# A nanobody interface on a Bacteroidota nucleotidyltransferase domain

The nanobody covers a surface of helices, strands and connecting loops, where aromatic and aliphatic side chains lie among charged ones. This surface belongs to a polymerase beta nucleotidyltransferase domain-containing protein from Bacteroidota, and the sequence shown may be only one domain of it. Every structure and binding effect described here is computed, not measured.

Target: MELLEANIEAIINLCQKHKVAKLYAFGSALNSGFNEESDVDFLVEFERHDISDFASNYFELQFALEDLLEREVDLIEYDAIRNPYFRDEVDETKELIYG

Starting nanobody: QVQLVESGGGLVQAGGSLRLSCAASGRIYKIYEMGWYRQAPGKQRELVAAIVLASMIFYGDFVKGRFTISRGNAKNTVYLQMNSLSVEDTAVYYCAAEGVAFSDDGYTLHEAYEYWGQGTQVTVSS

Modelled complex:
Amino acid sequence: MELLEANIEAIINLCQKHKVAKLYAFGSALNSGFNEESDVDFLVEFERHDISDFASNYFELQFALEDLLEREVDLIEYDAIRNPYFRDEVDETKELIYG
Amino acid sequence: QVQLVESGGGLVQAGGSLRLSCAASGRIYKIYEMGWYRQAPGKQRELVAAIVLASMIFYGDFVKGRFTISRGNAKNTVYLQMNSLSVEDTAVYYCAAEGVAFSDDGYTLHEAYEYWGQGTQVTVSS
């Protein structure tokens, strides 16, 4: 997606700062209607052992991505997904952004 | 701290319809997924239907187009319209949600939480 490609250096820097192991985009790949008002959906895996305050780290990353991309961002921890149909969908459609 | 309240279960004849509803309350920041699971005696709990994020909808394979999940005007409410019910649909139906909630004392975001309702019995007679 062109939005992510245009901001890829900043996204990489944020991932490094916030101890992200892997970041994926998803959701929008199934919707040809993506536009300037669409949310951006990410899946994240963190290097948790490197993070002293997980809640603050999570929150700061989400807001930084929203500020960078100028839209709402859904940041979902991959390991927290319990719906097997949702997990299958993201596993088939996710695109690696960092890691 | 987050509570899910189900309603709409009951006894229905085969071929009939029921509509379940669930409302979430409490100090909620965001619900990422909300939907329904069911469990019949002696069986594993299984997904019936869920809405994930803005508009992703998933149904269990057994639904086969008979059930429809929808969102209420407030995003913390979901409905399950169940049509063409059969005896195999007899189970306890649980509302479930996954999301982020505020702590009791503050505005701090926490990791995703998984919440379950008490369940509502659906019984389909032949």
């Amino acid at each position: 997606m062109e939005l992510l490609e245009a901001n890829i250096e900043a996204i990489i820097n944020l991932c490094q700062k916030h101890k992200v192991a892997k970041l994926y985009a998803f959701g929008s790949a199934l919707n040809s209607g993506f536009n300037e008002e669409s949310d951006v959906d990410f899946l994240v895996e963190f290097e948790r052992h490197d993070i002293s305050d997980f809640a603050s780290n999570y929150f700061e990353l989400q807001f930084a991505l929203e500020d960078l991309l100028e839209r709402e961002v859904d940041l979902i921890e991959y390991d927290a997904i319990r719906n097997p149909y949702f997990r299958d969908e993201v596993d088939e459609t996710k695109e690696l952004i960092y890691g | 701290q987050v509570q899910l309240v189900e309603s709409g279960g009951g006894l229905v004849q085969a071929g009939g319809s029921l509509r379940l509803s669930c409302a979430a309350s409490g100090r909620i920041y965001k619900i990422y997924e909300m939907g329904w699971y069911r469990q019949a005696p002696g069986k594993q709990r299984e997904l019936v239907a869920a809405i994930v994020l803005a508009s992703m909808i998933f149904y269990g394979d057994f639904v086969k187009g008979r059930f429809t999940i929808s969102r209420g005007n407030a995003k913390n409410t979901v409905y399950l319209q169940m049509n063409s019910l059969s005896v195999e649909d007899t189970a306890v139906y649980y509302c479930a949600a996954e999301g982020v909630a505020f702590s009791d004392d503050g505005y701090t975001l926490h990791e995703a939480y998984e919440y379950w309702g008490q369940g509502t019995q659906v019984t389909v007679s032949s």

Numbering is sequential along each chain, not by an antibody scheme. At the start, the binder's CDR1 reaches target Asp74, Ile76 and Asn83. CDR2 covers target Phe26, Ile76, Tyr85 and Phe86, while CDR3 meets target Arg48, Phe54, Phe59 and Arg82. Each variant is made from, and compared with, the best design so far, called the baseline.

## The CDR loops across the site

After Tyr32Met, Phe58Ile and Tyr59Trp, the binder shows a large predicted loss in affinity. In the baseline, CDR1 Tyr32 rests on target Ile76, CDR2 Phe58 lies against target Tyr85, Phe86 and Glu89, and binder Tyr59 grazes target Tyr85. The variant cannot be placed reliably on the target. Losing aromatic packing is a plausible cause, but no single change can be blamed, and all are dropped.

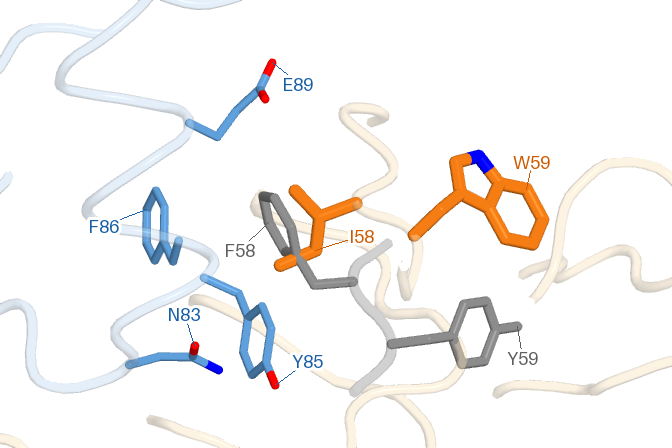
Phe58Ile and Tyr59Trp near target Tyr85, Phe86 and Glu89, with old side chains in gray, new ones in orange and target residues in blue. In every panel, a dashed line is a polar contact in that particular model; a bond that most other predictions lack is treated as absent in the text.

His110Arg renders the binder neither more nor less potent in the prediction. Neither side chain makes a lasting target contact from this CDR3 position. Elsewhere, binder Tyr32 gains a hydrogen bond to the backbone of target Leu75, and binder Glu111 loses its packing against target Phe54. The baseline keeps histidine.

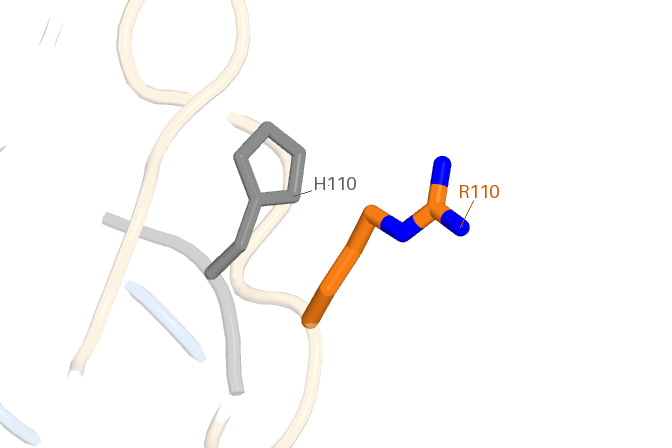
His110Arg, with the old binder laid onto the new pose and no target residue close enough to draw.

For the Glu33Tyr, Glu111Ala and Ala112Arg variant, the interface is predicted to bind far worse. In the baseline, CDR1 Glu33 packs against and hydrogen-bonds to target Asn83. In CDR3, Glu111 forms a salt bridge with target Arg48, and Ala112 brushes target Ala80. Lost polar contacts or added bulk could be responsible, but there is no dependable pose to tell them apart. The baseline stands.

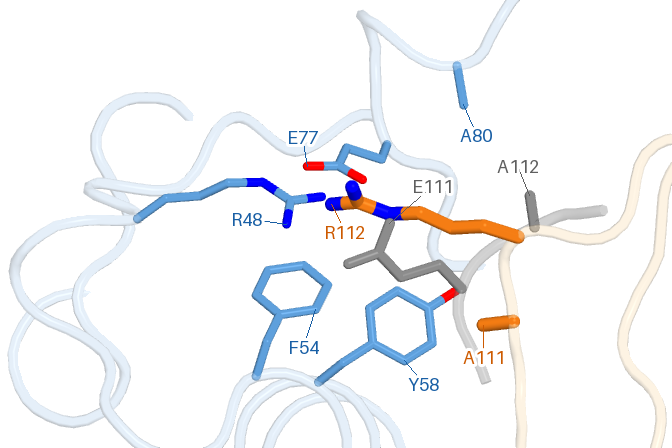
Ala112Arg and Glu111Ala, laid onto the earlier design's pose, near target Arg48, Phe54, Tyr58, Glu77 and Ala80.

After Tyr29Leu, Val52Gly and Leu53Ser, computed affinity falls steeply. CDR1 Tyr29 only skims target Gln62 and Phe63 in the baseline, whereas CDR2 Val52 sits on target Phe86 and CDR2 Leu53 fits against target Phe26, Asp74 and Ile76. Glycine and serine would remove much of this hydrophobic packing, which may be why no convincing pose emerges. None of the changes is kept.

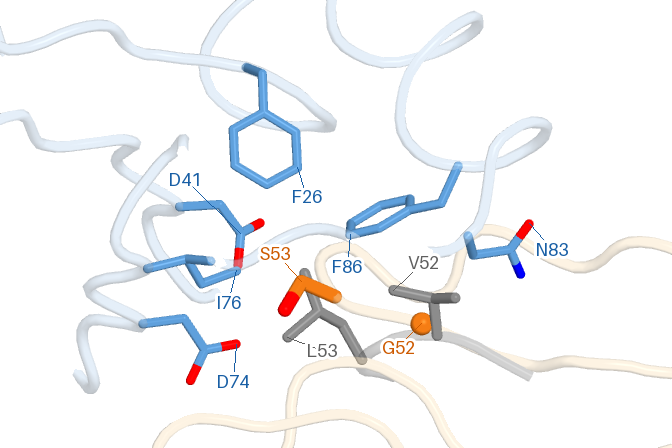
Leu53Ser and Val52Gly near target Phe26, Asp74, Ile76 and Phe86.

## The helical face and neighbouring strands and loops

Glu111Pro renders the binder more potent at binding the modelled target. The CDR3 glutamate pairs with target Arg48 and touches target Phe54, but also sits near the like charge of target Glu77. Proline gives up the salt bridge and lies against target Phe54, Ala55, Tyr58 and Phe59. Its compact nonpolar ring probably suits this aromatic helical face, while removing the repulsion and perhaps stiffening the loop. This variant becomes the baseline.

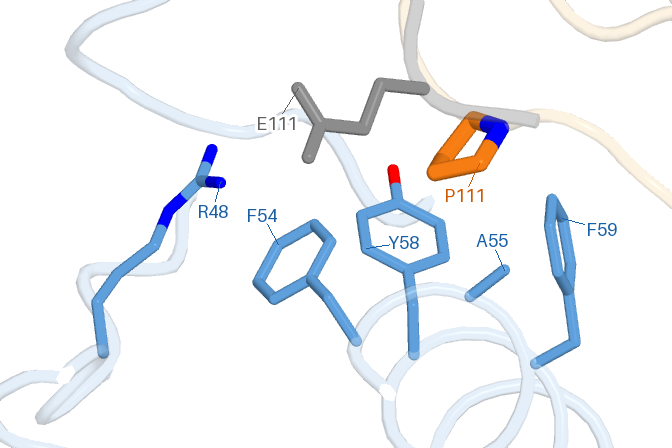
Glu111Pro with target Arg48, Phe54, Ala55, Tyr58 and Phe59.

For the Lys30Arg and Tyr32Lys variant, predicted binding is about the same. In CDR1, Arg30 retains the salt bridge to target Asp74. Binder Lys32 rests on target Ile76, as tyrosine does, and adds hydrogen bonds to target Tyr58 and the backbone of target Leu75. These bonds may only repay the cost of drawing a charge out of water. The pair is not adopted.

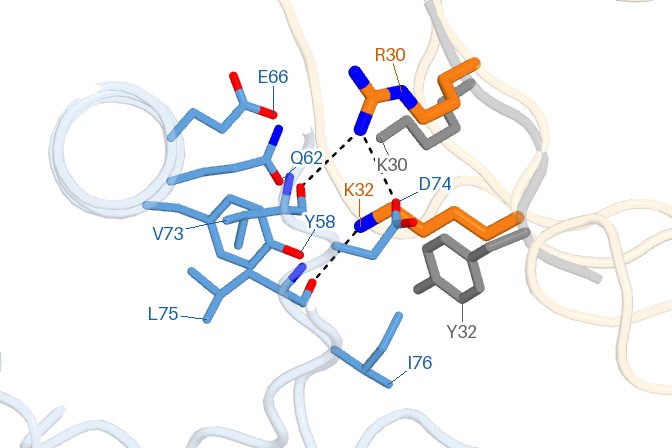
Tyr32Lys and Lys30Arg with target Tyr58, Asp74, Leu75 and Ile76.

After Glu114Asp, the binder is expected to roughly match the baseline in affinity. Either acid at this CDR3 position packs against target Arg82 and forms a salt bridge with it, so the pairing seems to tolerate a shorter reach. Glutamate stays.

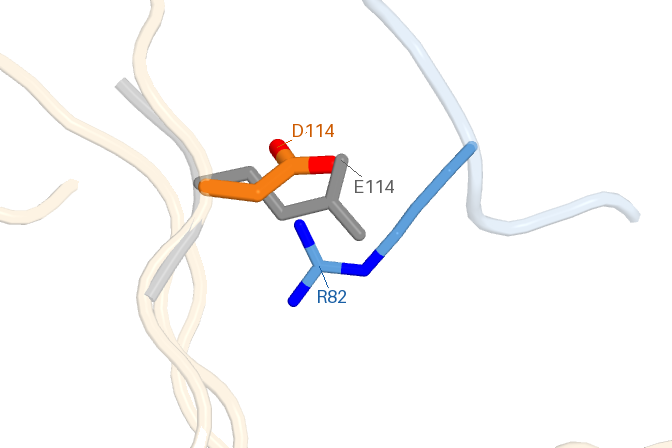
Glu114Asp beside target Arg82.

Glu33Tyr with Ala97Tyr renders the binder far less potent in the prediction. Binder Glu33 engages target Asn83 in the baseline, while Ala97, at the base of CDR3, has no stable target contact. No trustworthy pose results. Both variants carrying Glu33Tyr fare badly, which casts suspicion on it, but a bulky ring at binder position 97 could also distort the loop. Neither change is kept.

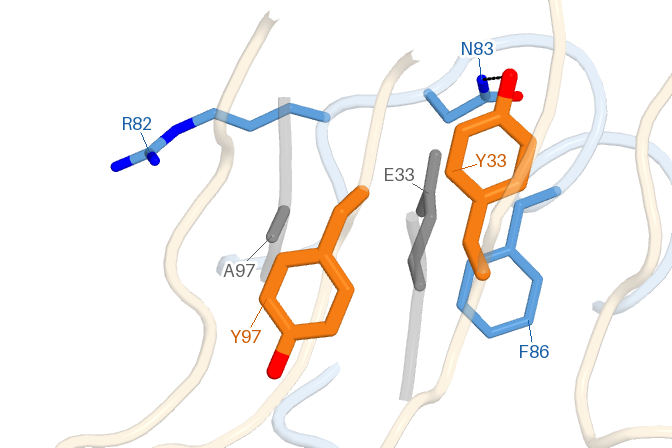
Glu33Tyr and Ala97Tyr near target Arg82, Asn83 and Phe86.

For the His110Glu variant, the modelled interface binds essentially no differently. Both side chains merely graze target Phe59. Together with the earlier arginine result, this suggests that charge matters little at this peripheral CDR3 position. Histidine remains.

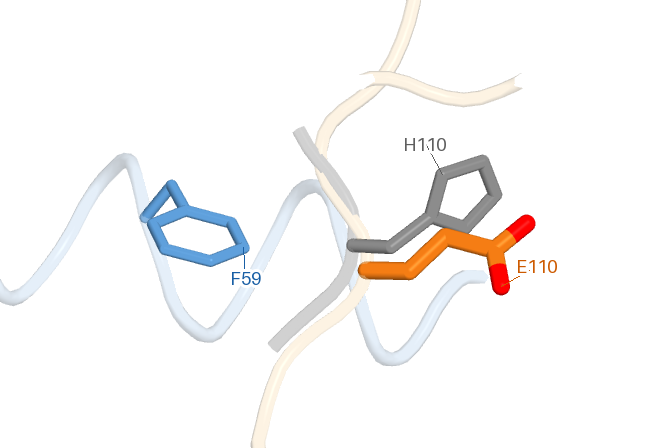
His110Glu beside target Phe59.

After Tyr32Val, Leu53Met and Pro111Phe, the binder shows a large loss in computed affinity. Each change alters a packing contact of the baseline: binder Tyr32 on target Ile76, binder Leu53 among target Phe26, Asp41, Asp74 and Ile76, and binder Pro111 on the helical face. The replacements are all hydrophobic, yet the variant has no reliable pose, suggesting that shape matters at one or more of these sites. The baseline is unchanged.

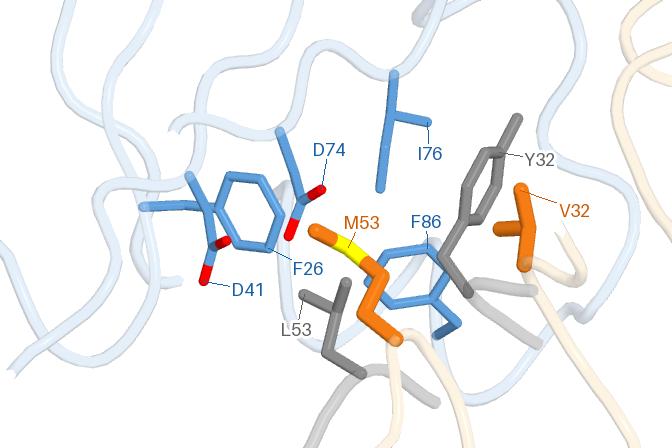
Leu53Met and Tyr32Val near target Phe26, Asp41, Asp74, Ile76 and Phe86.

Val100Ile leaves the binder's predicted potency about where it is. Both branched side chains sit against target Phe59 from CDR3, and the extra carbon finds no new partner. Valine is retained.

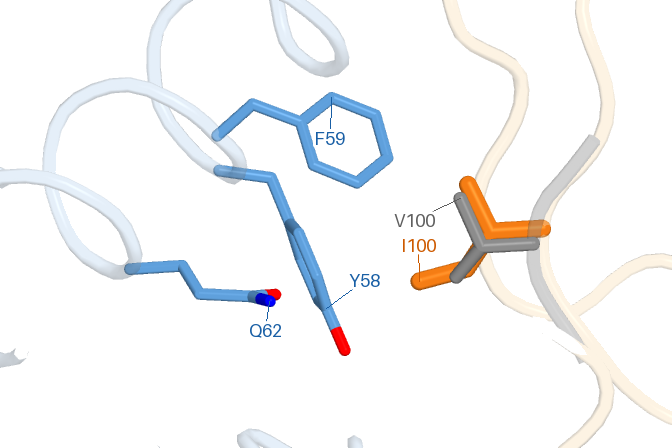
Val100Ile with target Tyr58, Phe59 and Gln62.

## The acidic patch and the stretch from target Ala80 to Glu89

For the Tyr32Lys, Ala54Lys and Thr108Pro variant, the interface is predicted to bind better. Binder Lys32 again keeps the packing on target Ile76 and hydrogen-bonds to target Tyr58 and the target Leu75 backbone. In CDR2, where Ala54 has no steady partner, lysine forms salt bridges with target Asp39 and Glu72. CDR3 position 108 makes no lasting contact before or after. Matching the acidic patch with Lys54 is an attractive explanation, since the earlier Lys32 variant brings no gain, but it is not isolated. All three changes enter the baseline, although binder Leu53 loses contact with target Asp41.

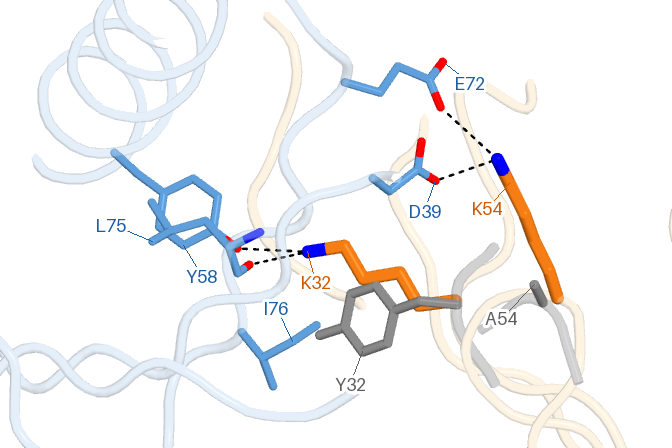
Tyr32Lys and Ala54Lys with target Asp39, Tyr58, Glu72, Leu75 and Ile76.

After Lys30Arg and Glu98Gln, the binder shows a predicted gain in affinity. Where binder Lys30 pairs with target Asp74, arginine now forms salt bridges with target Glu66 and Glu72 and a hydrogen bond to the backbone of target Val73. In CDR3, Glu98 only brushes target Ala80, whereas glutamine, whose amide can act as a donor, hydrogen-bonds to its backbone. Framework Leu47 also gains contact with target Asn83. The earlier Arg30 stays with target Asp74, so its choice of partners appears to depend on the surrounding sequence. Both changes are carried forward, and their contributions cannot be separated.

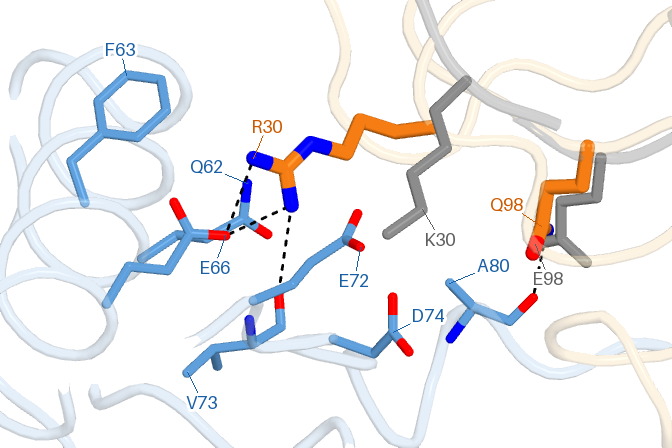
Lys30Arg and Glu98Gln with target Glu66, Glu72, Val73, Asp74 and Ala80.

Ala101Val, His110Arg and Glu114Asp together render the binder less potent in the model. The contacts of these CDR3 residues do not explain it: position 101 still has no steady partner, 110 still skims target Phe59, and 114 still pairs with target Arg82. The latter two changes are each neutral on earlier baselines, so Ala101Val or the combination may be responsible. The variant is set aside.

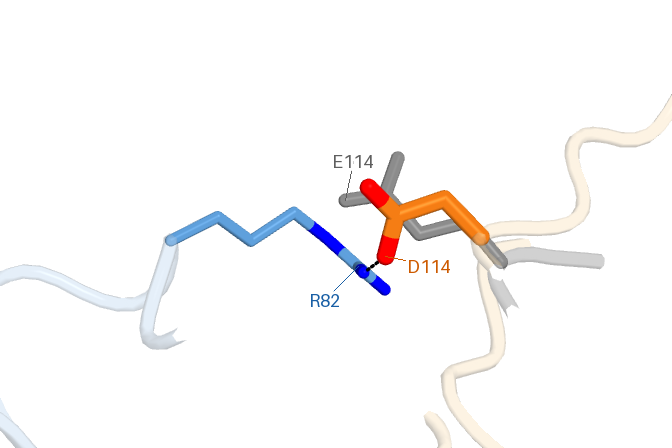
Glu114Asp with target Arg82.

For the Phe58Trp, Tyr59Trp and Gln98Trp variant, computed binding is far worse. In the baseline, binder Phe58 fits against target Tyr85, Phe86 and Glu89, binder Tyr59 lies at the edge of that patch, and binder Gln98 bonds to the target Ala80 backbone. The larger indole rings may crowd the interface, though no credible pose is available to confirm this. The baseline holds.

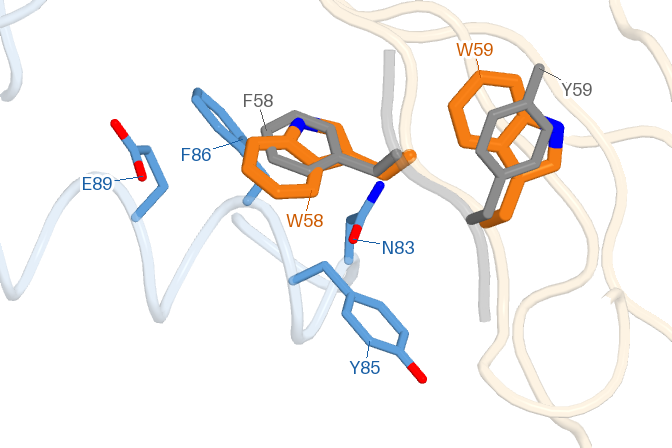
Phe58Trp and Tyr59Trp near target Asn83, Tyr85, Phe86 and Glu89.

After Arg30Gln and Gln98Trp, the binder shows a predicted loss in affinity. Binder Gln30 gives up arginine's salt bridges and backbone hydrogen bond, and only grazes target Tyr58 and Gln62. Binder Trp98 trades the bond to target Ala80 for packing against target Ile76 and Ile81. Elsewhere, binder Tyr29, Pro108 and Ala112 gain contact with target Phe59, Ala55 and Ala80 respectively, while binder Leu47 leaves target Asn83 and binder Pro111 leaves target Phe59. The new packing apparently fails to replace the polar contacts, and neither change is kept.

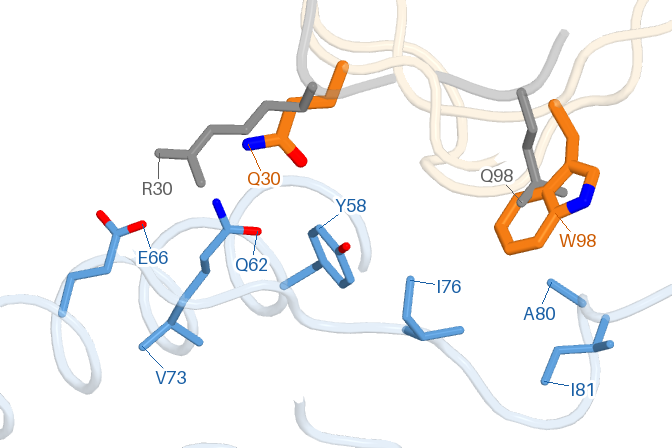
Arg30Gln and Gln98Trp with target Tyr58, Gln62, Glu66, Val73, Ile76, Ala80 and Ile81.

## The whole interface

The best design overall carries Lys30Arg, Tyr32Lys, Ala54Lys, Glu98Gln, Thr108Pro and Glu111Pro. It is predicted to bind far better than the starting nanobody, with moderate confidence in the modelled interface.

Final nanobody: QVQLVESGGGLVQAGGSLRLSCAASGRIYRIKEMGWYRQAPGKQRELVAAIVLKSMIFYGDFVKGRFTISRGNAKNTVYLQMNSLSVEDTAVYYCAAQGVAFSDDGYPLHPAYEYWGQGTQVTVSS

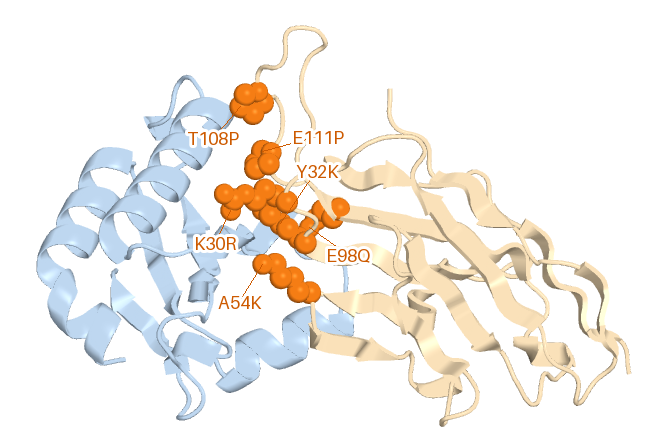
The whole final complex, with the target in pale blue, the binder in pale orange and side chains that differ from the start as orange spheres.

The predictions favor closely fitted hydrophobic contacts. Binder Val52, Leu53, Met56 and Phe58 together cover target Phe26, Ile76, Tyr85 and Phe86. Binder Val100, Pro108 and Pro111 meet the helical face around target Phe59, and Glu111Pro is the only improvement isolated to a single change.

Around that packing, they favor long basic side chains at binder positions 30 and 54, facing target Asp39, Glu66 and Glu72, and hydrogen-bond donors at positions 32 and 98 that reach the target backbone. These preferences rest on combined changes. The best design also keeps binder Glu33 against target Asn83 and an acid at position 114 against target Arg82.

Binder position 110 appears indifferent to charge, and lone conservative swaps at 100 and 114 offer little. The predictions argue against combinations that shrink or reshape the CDR2 packing residues, remove the charge at position 30, or put bulky aromatic rings at positions 33, 97, 98 or 111.